The target is an antitoxin from the Enterobacter cloacae complex.

Target sequence: MKSYITVHSCIIGSGNDFEIDYSSDCMHFEKRDKAIKHGLKNQGSDDFNVGVVDDGRLVSLDWMNEVVSSDPDELHKIELAIGLND

Starting antibody Fv, with heavy (HC) and light (LC) chains each numbered sequentially: VH: QVQLVQSGAEVKKPGASVKVSCKASGYTSKINYISWVRQAPGQGIEWMGWIFPFNDDTNYAQKVQGRVTMTTDRSTSTAYMDLRSLRSDDTAVYYCARHLPIVSRRSKVYTSLVVWGQGTTVTVSS VL: DVVMTQSPLSLPVTLGQPASISCRSSQSLVDSNGNNYLNWFQQRPGQSPRRLIYKASNLSSGVPDRFSGSGSGTDFTLKISRVEAEDVGFYYCMQNLQLPLTFGGGTKVEIK

All structures and binding effects here are computed estimates that experiments would have to confirm.

## Round 1

HC T28 in CDR-H1 grazes target Q43 and D47, while HC P101 in CDR-H3 rests on target W63 and V68. What does T28Q/P101M do?

It is predicted to diminish binding sharply, so the starting design remains the template. No reliable pose emerges. Losing proline's rigidity may unsettle CDR-H3, but either substitution could be responsible.

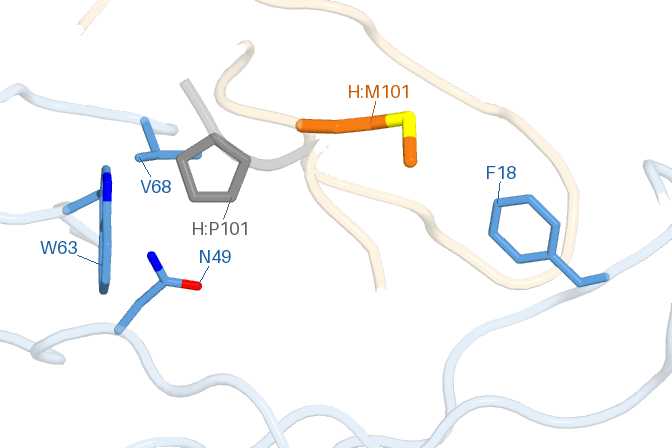
HC P101M near target W63 and V68, with the old side chain gray, the new one orange and target residues blue. Dashes in these pictures mark polar contacts in a single prediction; only those that persist from model to model count as bonds in the text.

## Round 2

HC Y27 in CDR-H1 lies against target L40, Q43, F48, W63 and M64 and hydrogen-bonds to the F48 backbone. How does Y27D fare?

Predicted affinity decreases steeply. The variant cannot be placed with confidence. Aspartate is probably too short and polar for this largely hydrophobic patch, and its charge may repel target D47.

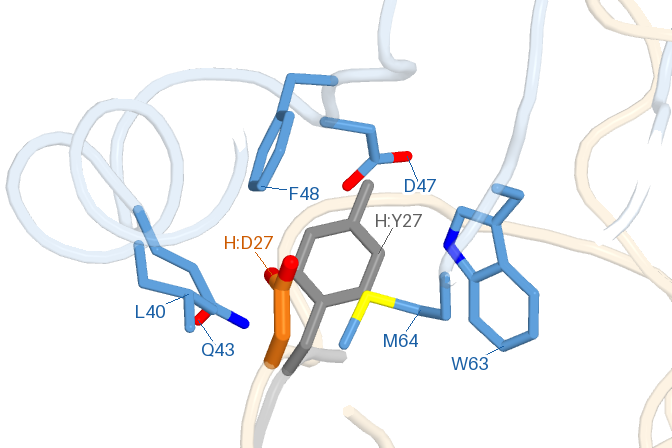
HC Y27D overlaid on the template's pose, near target L40, F48, W63 and M64.

## Round 3

In CDR-H1, HC S29 hydrogen-bonds to target D47, and HC N32 brushes target W63. What follows from S29K/N32A?

The pair is computed to be highly unfavorable. No dependable pose is found. Lysine might complement D47, but its length or the loss of the asparagine could disturb the loop.

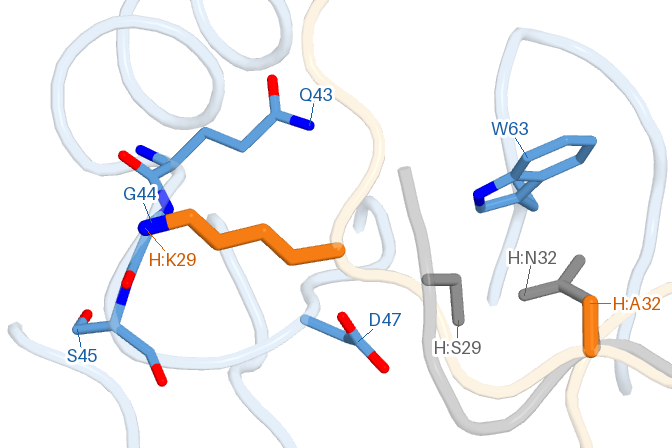
HC S29K/N32A overlaid on the template's pose, near target S45, D47 and W63.

## Round 4

HC V103 in CDR-H3 touches target E74, and its backbone hydrogen-bonds to target Y22. What is the effect of V103P?

It is predicted to boost binding and enters the template. Proline keeps both interactions and reaches target V68, as does HC L100, although HC Y27 loses target F48 and W63. The ring may steady the loop against V68.

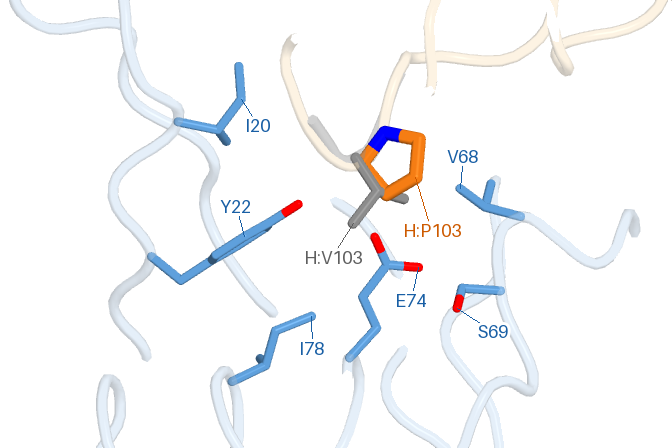
HC V103P beside target Y22, V68 and E74.

## Round 5

In CDR-H1, the HC K30 backbone hydrogen-bonds to target D47, and HC I31 sits on target I11. How does K30E/I31L compare?

Predicted affinity decreases. Leucine adds target I20 and HC N55 gains a hydrogen bond to target N16, but glutamate loses the D47 bond and only skims I11. Repulsion from D47 is plausible, though the pair leaves the cause open.

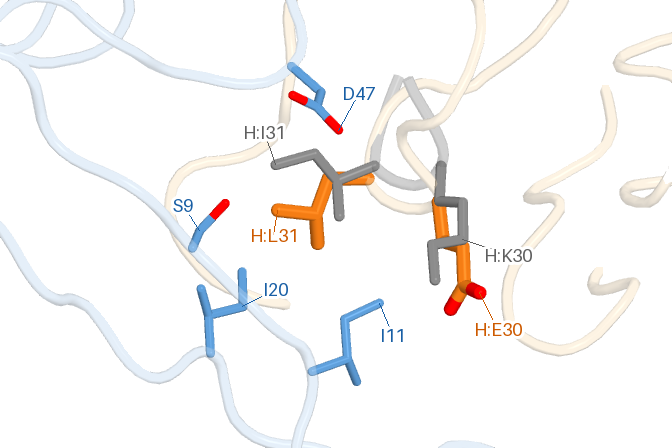
HC K30E/I31L near target I11, I20 and D47.

## Round 6

In this template, HC P101 lies against target W63. What happens with P101G?

The substitution is computed to be strongly unfavorable. The pose becomes uncertain. Glycine removes both a nonpolar ring and a backbone restraint. Since round 1 also replaced this proline, with a larger hydrophobic residue, its shape may matter particularly.

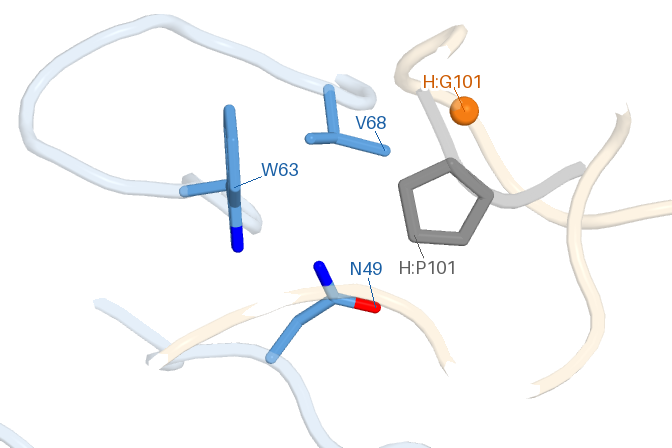
HC P101G near target N49, W63 and V68.

## Round 7

HC F54 in CDR-H2 contacts target I11 and F18. HC R105 in CDR-H3 lies on F18, hydrogen-bonds to its backbone and forms a salt bridge with target E19. What does F54Y/R105P do?

Predicted affinity decreases greatly. The antibody shifts: tyrosine leaves F18 and scarcely reaches I11, proline meets target Y22, and HC Y27 regains target F48 and W63. The added hydroxyl may fit poorly on a hydrophobic surface, but arginine's polar contacts disappear too.

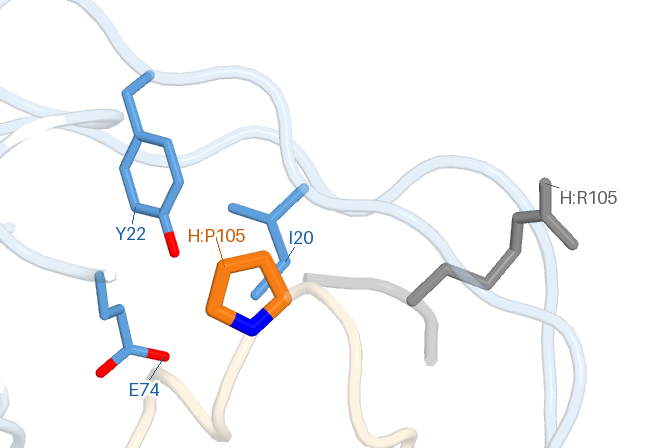
HC R105P near target I20, Y22 and E74, with the template overlaid on the variant's pose.

## Round 8

HC I31 rests on target I11. HC P103 contacts target V68 and E74, with a backbone hydrogen bond to target Y22. How does I31T/P103V fare?

The pair is computed to be favorable, and both substitutions carry forward. Threonine keeps I11 and hydrogen-bonds to target D47 through side chain and backbone. The restored valine gives up V68, while HC Y27 recovers target Q43 and F48. Threonine probably suits this border between nonpolar and acidic residues, though its contribution is not isolated.

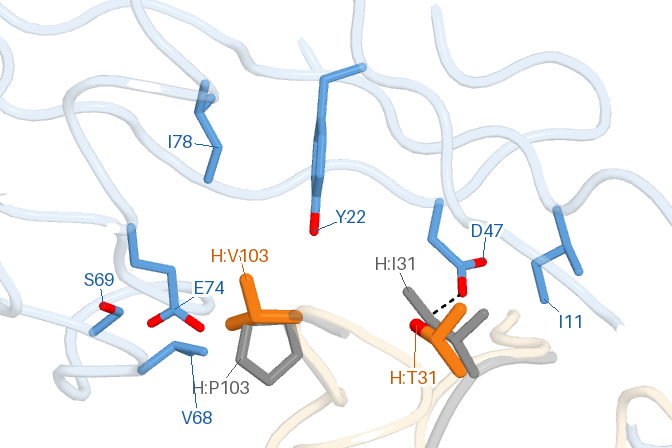
HC I31T/P103V with target I11, Y22, D47, V68 and E74.

## Round 9

HC N32 only grazes target W63, while HC V114 in CDR-H3 sits against it. What comes of N32H/V114K?

It is predicted to diminish binding substantially. Both new residues contact W63, and lysine forms a salt bridge with target E66, but HC R98 loses W63. A long, charged side chain may crowd the packing around the tryptophan, outweighing the salt bridge.

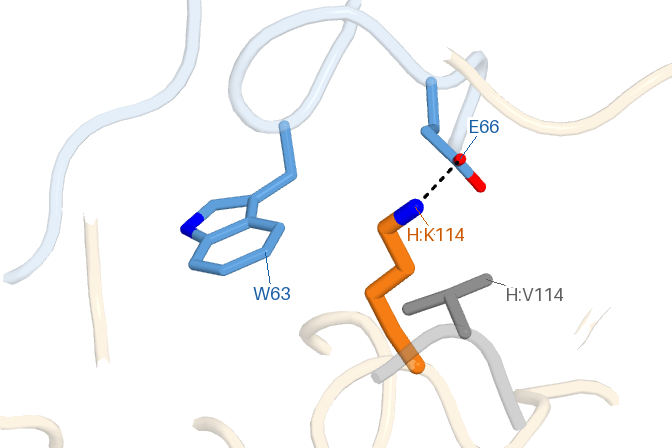
HC V114K beside target W63 and E66.

## Round 10

HC T31 contacts target I11 and hydrogen-bonds to target D47, whereas HC D56 in CDR-H2 has no persistent partner on the target. What does T31L/D56G do?

Predicted affinity is essentially unchanged, so the template stays. Leucine keeps the backbone bond to D47 and trades the side-chain bond for contact with target I20. Glycine stays clear of the target, and HC R98 loses target W63. Extra hydrophobic contact may offset these losses.

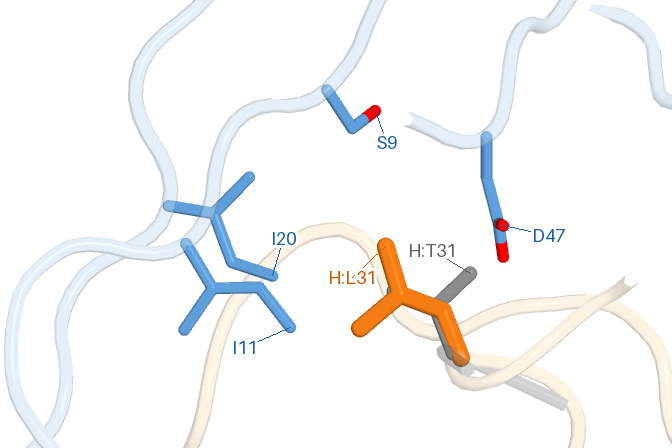
HC T31L near target I11, I20 and D47.

## Round 11

HC K30 now hydrogen-bonds to the target S45 backbone and, through its own backbone, to target D47. What does K30E do alone?

Predicted affinity decreases sharply. Both bonds vanish, as does the one from HC T28 to target Q43, although HC S29 gains contact with D47. Glutamate cannot donate lysine's side-chain hydrogen bond and probably repels this acidic loop, which may also explain round 5.

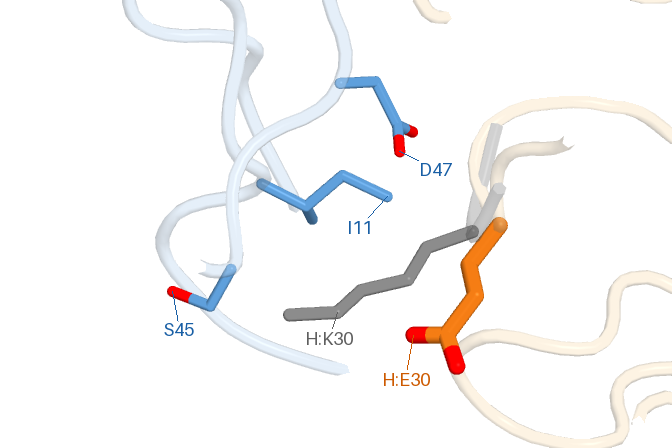
HC K30E near target I11, S45 and D47.

## Round 12

HC D57 in CDR-H2 lightly touches target N16, and LC S60 in CDR-L2 brushes target E66. How does HC D57H/LC S60N compare?

The combination is computed to be very unfavorable. Histidine meets target G15, and asparagine hydrogen-bonds to E66. However, HC T28 and T31 lose their hydrogen bonds to target Q43 and D47, respectively. Gains at the edges may come at the cost of CDR-H1's fit.

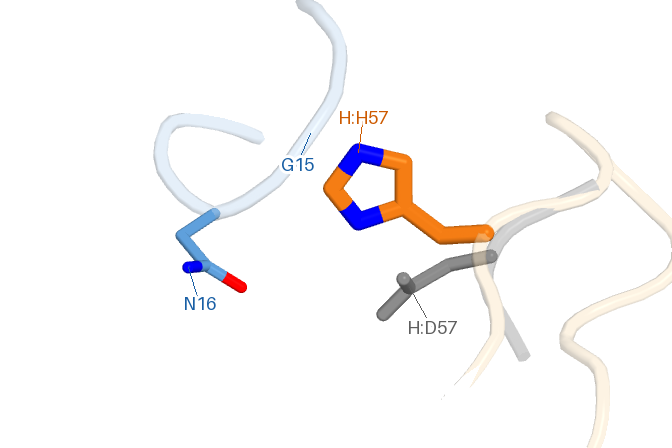
HC D57H beside target G15 and N16.

## Round 13

HC Y27 contacts target L40, Q43, D47, F48, W63 and M64, and HC L100 in CDR-H3 lies on W63. What follows from Y27R/L100F?

The pair is predicted to diminish binding greatly. Arginine keeps most of tyrosine's contacts and forms a salt bridge with D47, while phenylalanine adds target E66 and V68. Yet HC T28 and K30 lose their hydrogen bonds to the target, suggesting that one or both substitutions displace CDR-H1.

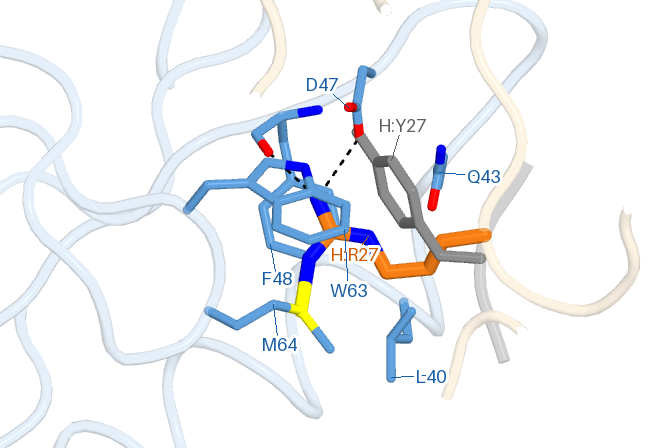
HC Y27R among target L40, D47, F48, W63 and M64.

## Round 14

HC V103 again touches target E74 and bonds through its backbone to target Y22. What is the effect of V103W?

Predicted affinity decreases. Tryptophan preserves these interactions and adds target V68, while HC R105 gains a salt bridge to target D17. These contacts do not explain the decline, though the site may prefer compact residues such as valine or proline.

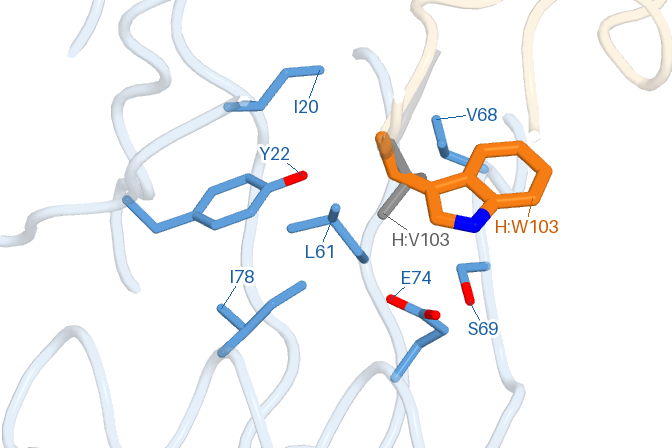
HC V103W near target Y22, V68, E74 and I78.

## Round 15

HC N32 makes glancing contact with target W63. HC R105 rests on target F18 and hydrogen-bonds to its backbone. What does N32H/R105P do?

It is predicted to boost binding, and both substitutions join the template. Histidine settles against W63, and proline keeps F18 without the hydrogen bond. Better ring packing and a stiffer CDR-H3 may both help. This casts suspicion on their earlier partners, F54Y in round 7 and V114K in round 9, although round 7 used a different template.

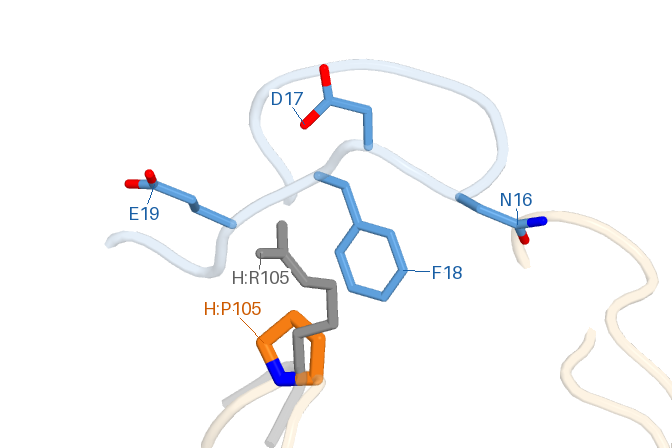
HC R105P near target N16, D17, F18 and E19.

## Round 16

HC F52 in CDR-H2 lies against target F18. How does F52H fare?

It is computed to be strongly unfavorable. Histidine still touches F18, but HC F54 loses target S14, HC R98 loses target W63, and LC S61 loses its backbone hydrogen bond to target E66. The smaller, more polar ring probably supports the whole pose less well.

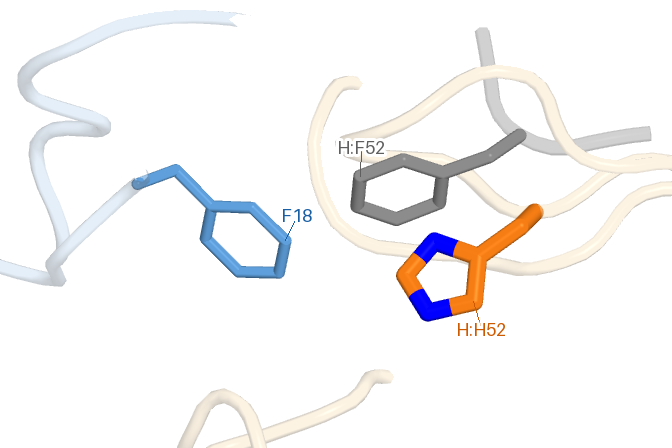
HC F52H beside target F18.

## What the target wants

The best design comes from round 15 and carries HC I31T/N32H/R105P. Its modelled interface is confident, and its predicted affinity is far above that of the starting design.

Final sequence: VH: QVQLVQSGAEVKKPGASVKVSCKASGYTSKTHYISWVRQAPGQGIEWMGWIFPFNDDTNYAQKVQGRVTMTTDRSTSTAYMDLRSLRSDDTAVYYCARHLPIVSPRSKVYTSLVVWGQGTTVTVSS VL: DVVMTQSPLSLPVTLGQPASISCRSSQSLVDSNGNNYLNWFQQRPGQSPRRLIYKASNLSSGVPDRFSGSGSGTDFTLKISRVEAEDVGFYYCMQNLQLPLTFGGGTKVEIK

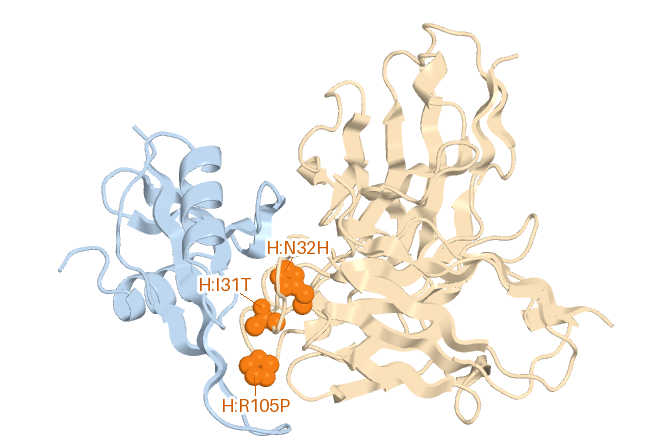
The final complex, with the target pale blue, the antibody pale orange and side chains that differ from the start as orange spheres.

The predictions favor close packing on two aromatic residues of the target. Target W63 is surrounded by HC Y27, H32, R98, L100, P101, V114 and V115, where tyrosine at 27 and rigid proline at 101 appear especially valuable. Target F18 is covered by HC F52, F54, I102 and P105, and nonpolar side chains are preferred there.

The target loop from Q43 to D47 favors hydrogen bonds from CDR-H1, with lysine at HC 30 and threonine at HC 31, although leucine also appears tolerated at 31. A compact residue at HC 103 suits target Y22 and E74. LC R51 and S61 hold target E66 throughout the best design's edge of the interface.

The predictions argue against acidic residues at HC 27 or 30, glycine at HC 101, histidine at HC 52 and tryptophan at HC 103, and less certainly against tyrosine at HC 54 and lysine at HC 114. A new salt bridge or extra contact is not enough when the existing packing or CDR-H1 hydrogen bonds suffer.